Editing a minibinder against a PRC-barrel domain protein

The target is a PRC-barrel domain containing protein from Actinomycetes.

Target sequence: MGYRERRVEMIARAAAPYLEPGEQIRTGFMTVTGSGIITVPAETIVVTDRAVLVVGRDGAQRLPRDVRFGKPSGIYHKFELDRTYKVHRQWFKEVVAADEALGASSTDDGPAAGPAAGEH

Starting binder: EDFISISQIYDVDGERLYILPNIFIRNGKPYADIYIDFEKSGKEVSLEVDVDGMTLKELMEKVYNKAKKAVKALKKGKSEEEIEEMLEKV

Here is the predicted structure of the unmutated complex.
Amino acid sequence: MGYRERRVEMIARAAAPYLEPGEQIRTGFMTVTGSGIITVPAETIVVTDRAVLVVGRDGAQRLPRDVRFGKPSGIYHKFELDRTYKVHRQWFKEVVAADEALGASSTDDGPAAGPAAGEH
Amino acid sequence: EDFISISQIYDVDGERLYILPNIFIRNGKPYADIYIDFEKSGKEVSLEVDVDGMTLKELMEKVYNKAKKAVKALKKGKSEEEIEEMLEKV
């Protein structure tokens, strides 16, 4: 099983208990917590055709699908939903894919841009 | 899924690699899932290594040796799949 297939399966497994009938996964990525170079898994973000699911140890939170995560760079990318999240470079293509699925890049709207542009 | 990650950056022969060993336990034994990102080419590879009996120092040395081989293969024009297969042989 390839590394990309393993990532897709991990996202699908995380989302499965919380999907509505007919809801389609667009992409997803695992966030991390920690200090400096040492990190551990945190919530998994699943972007669907209807919502952003924040999947944690104790369940999932369903958020509106109107958030842009921002163009990632460097080693870790931070973005804002209900709080600040951090994602390692290994997931940057999935972060970009999430914003592309919304129909615009993270920087296209200025004041109308999603939370990733407006909050820390 | 309980793992710990130790993010590393290597510069090897003009190529910058972002490397993330994810260390986890499966059935009482330690394994590492080693993600490697090649900055210039944009290629990504990942491989799983049985690390039972290794110290952290030994694992990091193995990671560095694999990084050197990975850059060599990359410069020969190998695909992501070819690089993964080659690295799994060592």

All structures and changes in binding described here are computed predictions, not measurements.

1. Binder Y18 lies against target I75 and R89, and binder D37 forms a salt bridge with R89. Say we engineer Y18→M/D37→N. Gain, loss, or no real change in binding?
Result: A predicted loss. M18 no longer reaches I75, and neutral N37 trades the salt bridge for a hydrogen bond. Either could be costly. The starting binder remains the template.

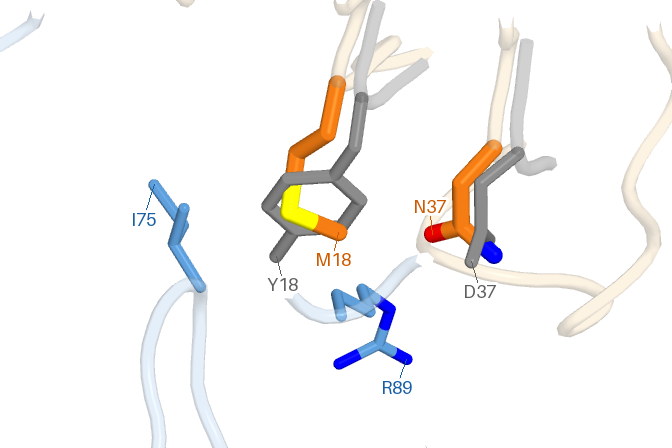
Y18→M/D37→N beside target I75 and R89, with old side chains gray, new ones orange and target residues blue. Here and below, any dashes link polar atoms that lie close in one sampled model; only those that persist from model to model count as bonds in the text.

2. Binder S5 pairs its backbone with target T39, I9 contacts target I75, and Y35 rests on target Y3, H88 and Q90. Does S5→A/I9→V/Y35→Q weaken the interaction?
Result: Yes, it is predicted to. The backbone pairing survives, but V9 only grazes I75, and Q35 only brushes target Y3 and R7. The smaller side chains probably cover too little surface.

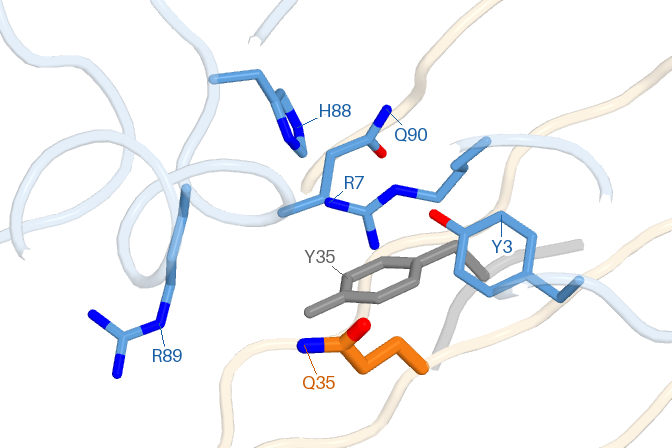
Y35→Q with target Y3, R7, H88, R89 and Q90.

3. Binder L20 sits against target H88 and Q90, while binder E80 pairs with target R4. Suppose L20→Y/E80→Y is introduced. What happens to binding?
Result: It is expected to weaken greatly, and no reliable bound arrangement emerges. A ring may crowd position 20, and tyrosine cannot replace the charge at 80.

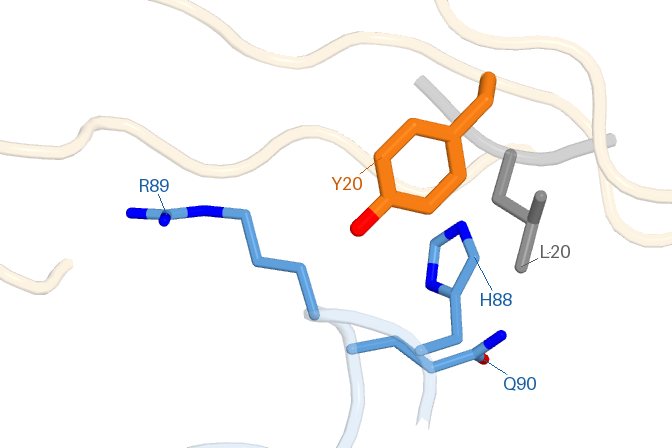
L20→Y with target H88, R89 and Q90.

4. Binder E1 grazes target M10 and P41, L20 meets target H88 and Q90, and E44 forms salt bridges with target R4 and K93. Say we make E1→L/L20→F/E44→R. Gain, loss, or no real change?
Result: A predicted loss, with the binder's placement uncertain. Arginine could repel the positive partners of E44, and a ring may again fit poorly at 20.

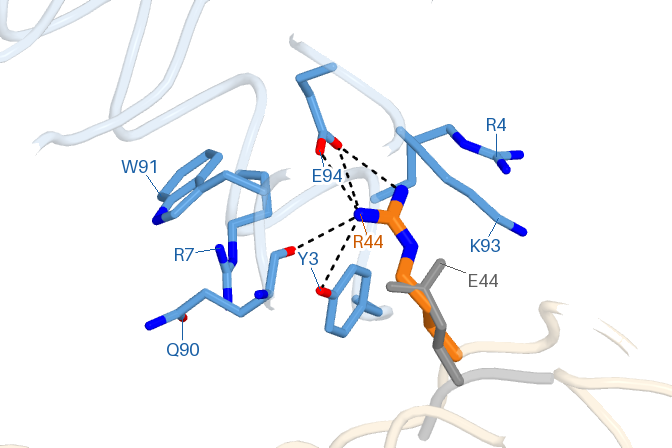
E44→R amid target residues including R4, R7 and K93.

5. Binder F3 covers target M30 and P41, and Y35 contacts target Y3, H88 and Q90. Does F3→Q/Y35→Q weaken the interaction?
Result: Yes, by prediction, and the complex cannot be modelled with confidence. Glutamine is probably a poor substitute for a broad aromatic face at one or both sites.

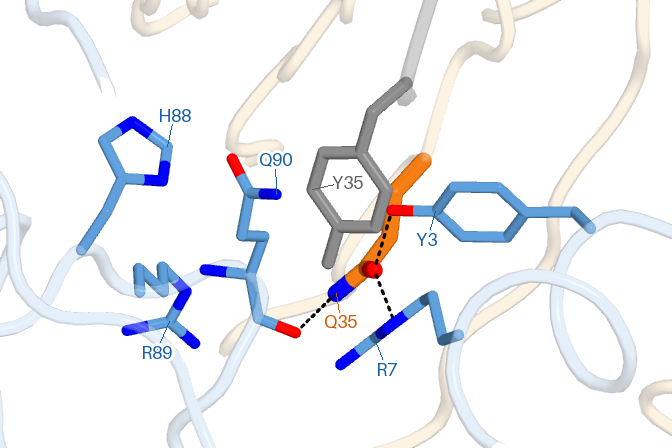
Y35→Q near target Y3, H88 and Q90.

6. Binder I6 skims target I37, S7 lies against I37 and bonds to its backbone, and D33 pairs with target R6. Suppose we introduce I6→N/S7→D/D33→M. What becomes of binding?
Result: It probably weakens. The modelled binder shifts, and none of the new residues keeps a lasting contact. Binder F3 and S5 lose their partners, and binder I23 takes over the backbone bond to target T39. More polar side chains may suit greasy I37 poorly, and methionine cannot pair with R6.

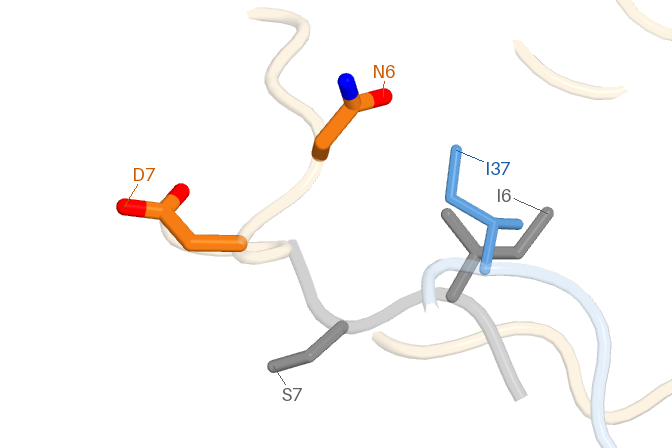
S7→D and I6→N near target I37, with the old binder overlaid on the new pose.

7. Binder I6 is just within reach of target I37, Y18 contacts target I75 and R89, and E44 pairs with target R4 and K93. Say we engineer I6→M/Y18→N/E44→K. Gain, loss, or no real change?
Result: A large predicted loss, with no dependable placement. Another positive charge at 44 likely opposes the basic surface, and losing the ring at 18 may add to the cost.

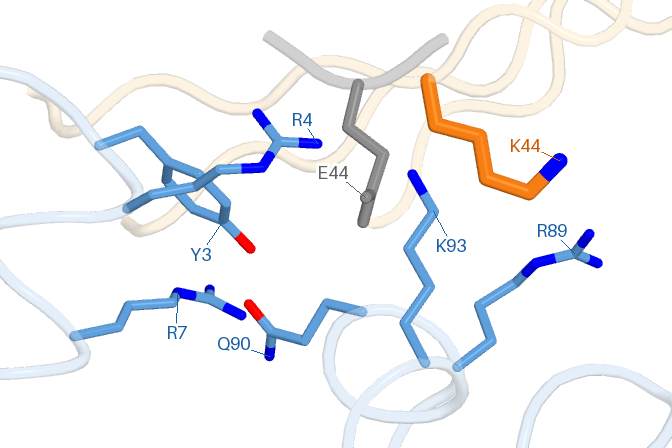
E44→K amid target residues including R4, R7 and K93.

8. Binder Y35 rests on target Y3, H88 and Q90, and D37 pairs with target R89. Does Y35→W/D37→E weaken the interaction?
Result: No, it is predicted to tighten. W35 keeps those neighbours, adds R89 and hydrogen-bonds to Y3, while E37 preserves the salt bridge. Binder S7 also gains a hydrogen bond to H88. A broader ring beside a retained negative charge plausibly explains the gain. This design becomes the template.

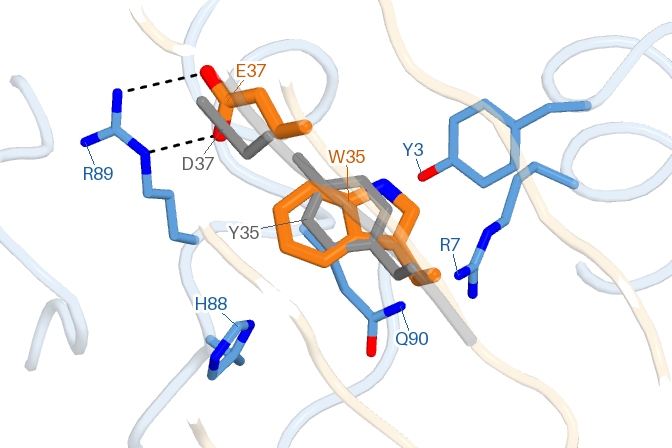
Y35→W/D37→E with target Y3, R7, H88, R89 and Q90.

9. Binder S46 contacts target Y3 and makes a backbone hydrogen bond with target R6, while binder I34 and V90 have no lasting target contact. Suppose I34→L/S46→M/V90→L is introduced. What happens to binding?
Result: It likely improves greatly. M46 spreads across target Y3, R4 and R7, L34 grazes Y3, and L90 stays clear. Binder N22 and D33 now engage Y3, while W35 stops packing against it. Flexible methionine may suit the ring and the arginines' hydrocarbon stems, though its share of the gain is not isolated. All three edits enter the template.

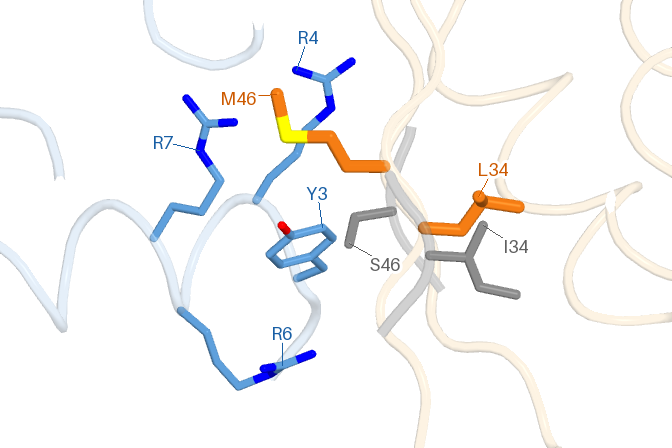
S46→M and I34→L with target Y3, R4, R6 and R7.

10. Binder S7 holds target I37 and hydrogen-bonds to target H88, and E37 pairs with target R89. Say we make S7→Q/E37→R. Gain, loss, or no real change?
Result: A large predicted loss. Q7 keeps the serine's contacts and reaches target I75, but binder I9, Y18 and L20 lose some of their packing. R37 puts a positive charge beside R89, making repulsion the likeliest cause.

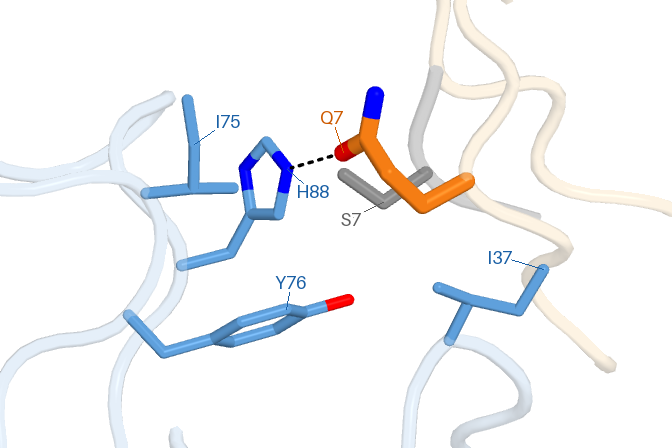
S7→Q with target I37, I75, Y76 and H88.

11. Binder S5 bonds backbone to backbone with target T39, and E37 forms a salt bridge with target R89. Does S5→V/E37→M weaken the interaction?
Result: Yes, sharply in the prediction, which finds no trustworthy bound arrangement. Leaving R89 without its acidic partner is a plausible cause, although valine may contribute.

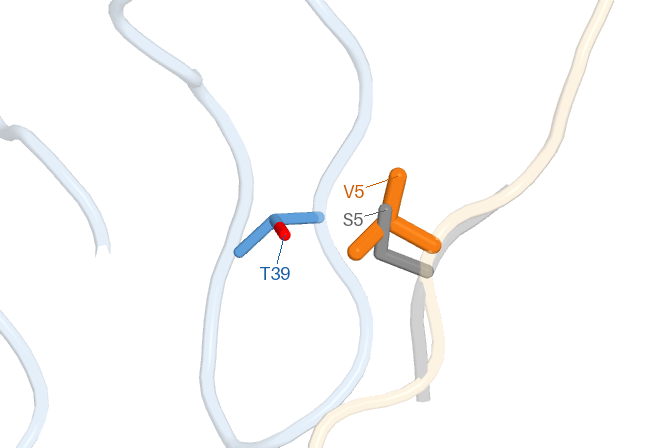
S5→V beside target T39.

12. Binder I19, in a strand, and K66, in a helix, make no lasting contact with the target. Suppose we introduce I19→V/K66→L. What happens to binding?
Result: It is expected to improve. Neither new residue engages the target, so the contacts do not explain the gain. Both edits join the template.

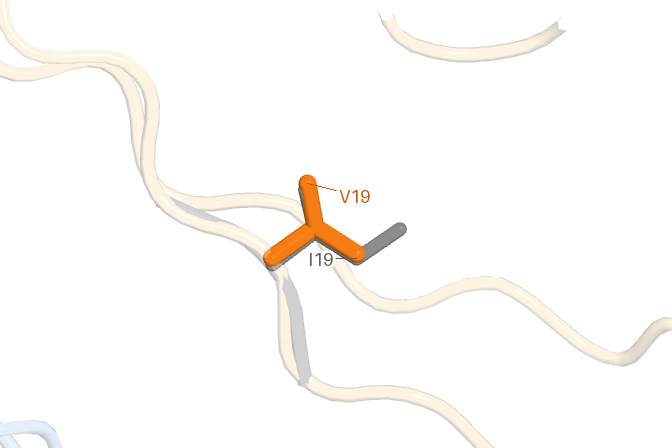
I19→V, with no target residue close enough to draw.

13. Binder L20 lies against target H88 and Q90, while binder Y31 and M86 are off the interface. Say we engineer L20→A/Y31→F/M86→L. Gain, loss, or no real change?
Result: A predicted loss. A20 hardly reaches either partner, and F31 and L86 stay out of contact. Alanine probably underfills the space leucine occupied.

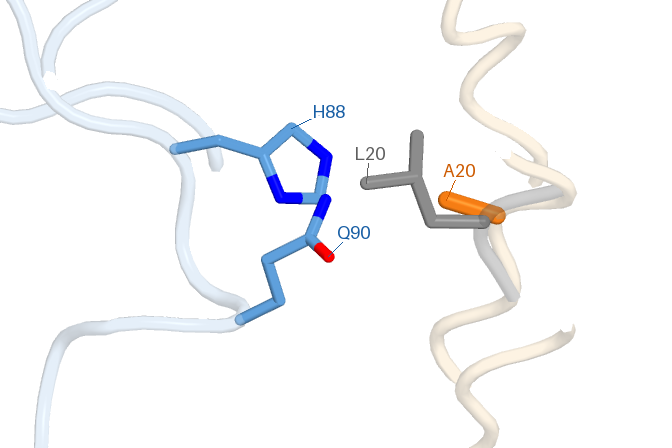
L20→A with target H88 and Q90.

14. Binder L59 and K75 belong to the first helix, and neither holds on to the target. Does L59→M/K75→R weaken the interaction?
Result: No, predicted binding is essentially unaffected. These conservative replacements also stay off the interface, and the template is unchanged.

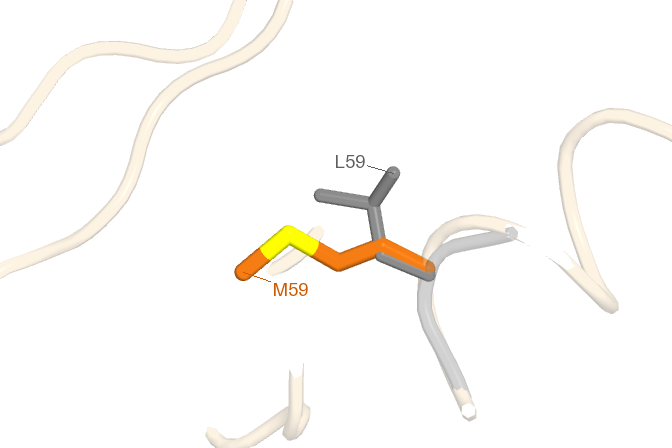
L59→M, with no target residue near enough to show.

15. Binder V51, in a loop, and K69 and E81, in helices, have no persistent target partners. Suppose V51→I/K69→E/E81→K is introduced. What happens to binding?
Result: Probably little change at all. The new residues make no lasting contact either, which may be why the charge reversals are tolerated. The template stands.

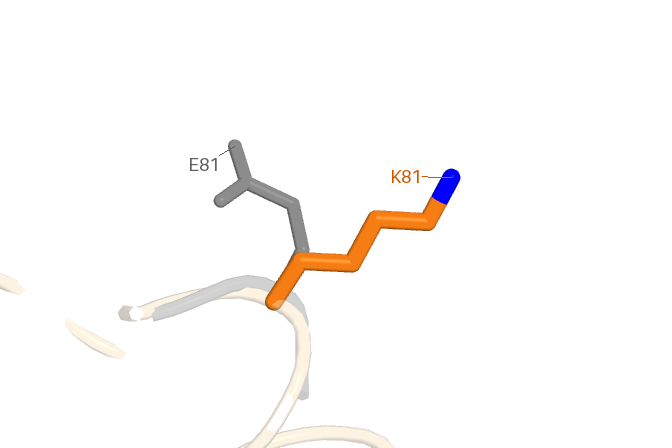
E81→K, with no target residue within drawing range.

16. Binder Y18 contacts target I75 and R89, and M46 spans target Y3, R4 and R7. Say we make Y18→F/M46→W. Gain, loss, or no real change?
Result: A predicted loss. F18 keeps both partners, but W46 exchanges R4 and R7 for target R6, and binder N22 and D33 let go of Y3. The rigid ring may fit this site less well than methionine.

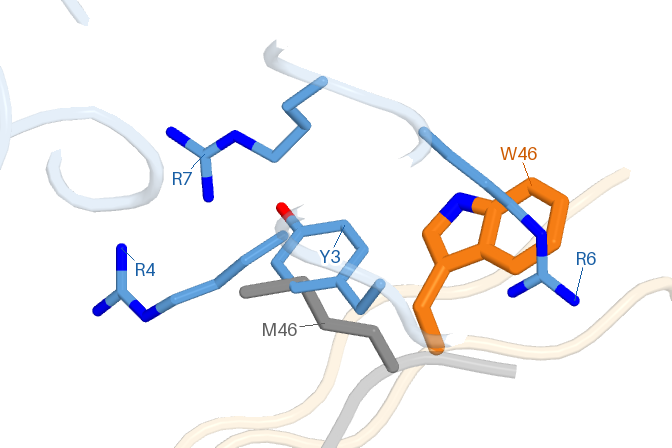
M46→W with target Y3, R4, R6 and R7.

17. Binder L20 rests on target H88 and Q90, and M46 on target Y3, R4 and R7. Does L20→S/M46→D weaken the interaction?
Result: Yes, the predicted weakening is large. S20 only skims H88, and D46 retains just Y3, forming no salt bridge with the nearby arginines. Both sites probably need more hydrophobic bulk.

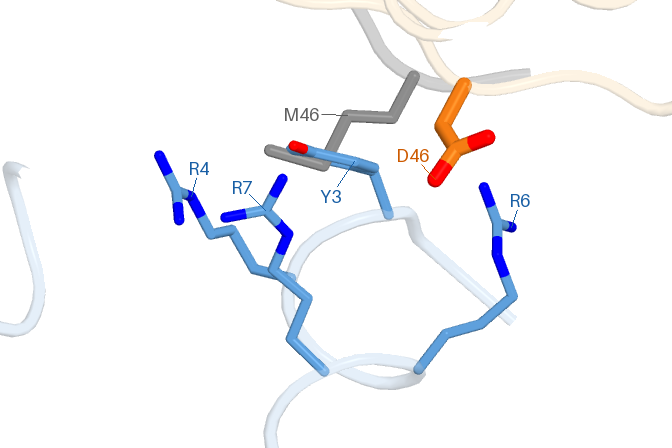
M46→D with target Y3, R4, R6 and R7.

The best design overall is design 12, carrying I19→V/I34→L/Y35→W/D37→E/S46→M/K66→L/V90→L. It is predicted to bind far better than the starting binder, with a confidently modelled interface.

Final binder: EDFISISQIYDVDGERLYVLPNIFIRNGKPYADLWIEFEKSGKEVMLEVDVDGMTLKELMEKVYNLAKKAVKALKKGKSEEEIEEMLEKL

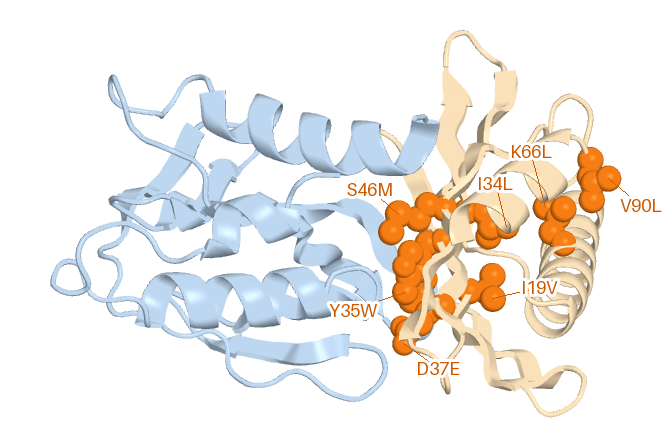
The final complex, with the target pale blue, the binder pale orange and side chains that differ from the start as orange spheres.

What does this target want from a binder? Every design combines edits, so preferences at single positions are inferences. The predictions favor keeping the backbone pairing of binder S5 and S7 with target T39 and I37, flanked by binder F3 on target M30 and P41 and binder I9 on target I75.

Around target H88, R89 and Q90, they favor an aromatic ring at binder position 18, leucine at 20, tryptophan at 35 and an acid at 37. Methionine at binder 46 appears best suited to target Y3, R4 and R7. Acids complement the remaining positive charges: binder D33 and E48 pair with target R6, E44 with target K93, and E80 and E84 with target R4.

The predictions argue against a neutral residue at binder 37, a positive charge at 37 or 44, aromatic or very small side chains at 20, glutamine at 35, and tryptophan or aspartate at 46.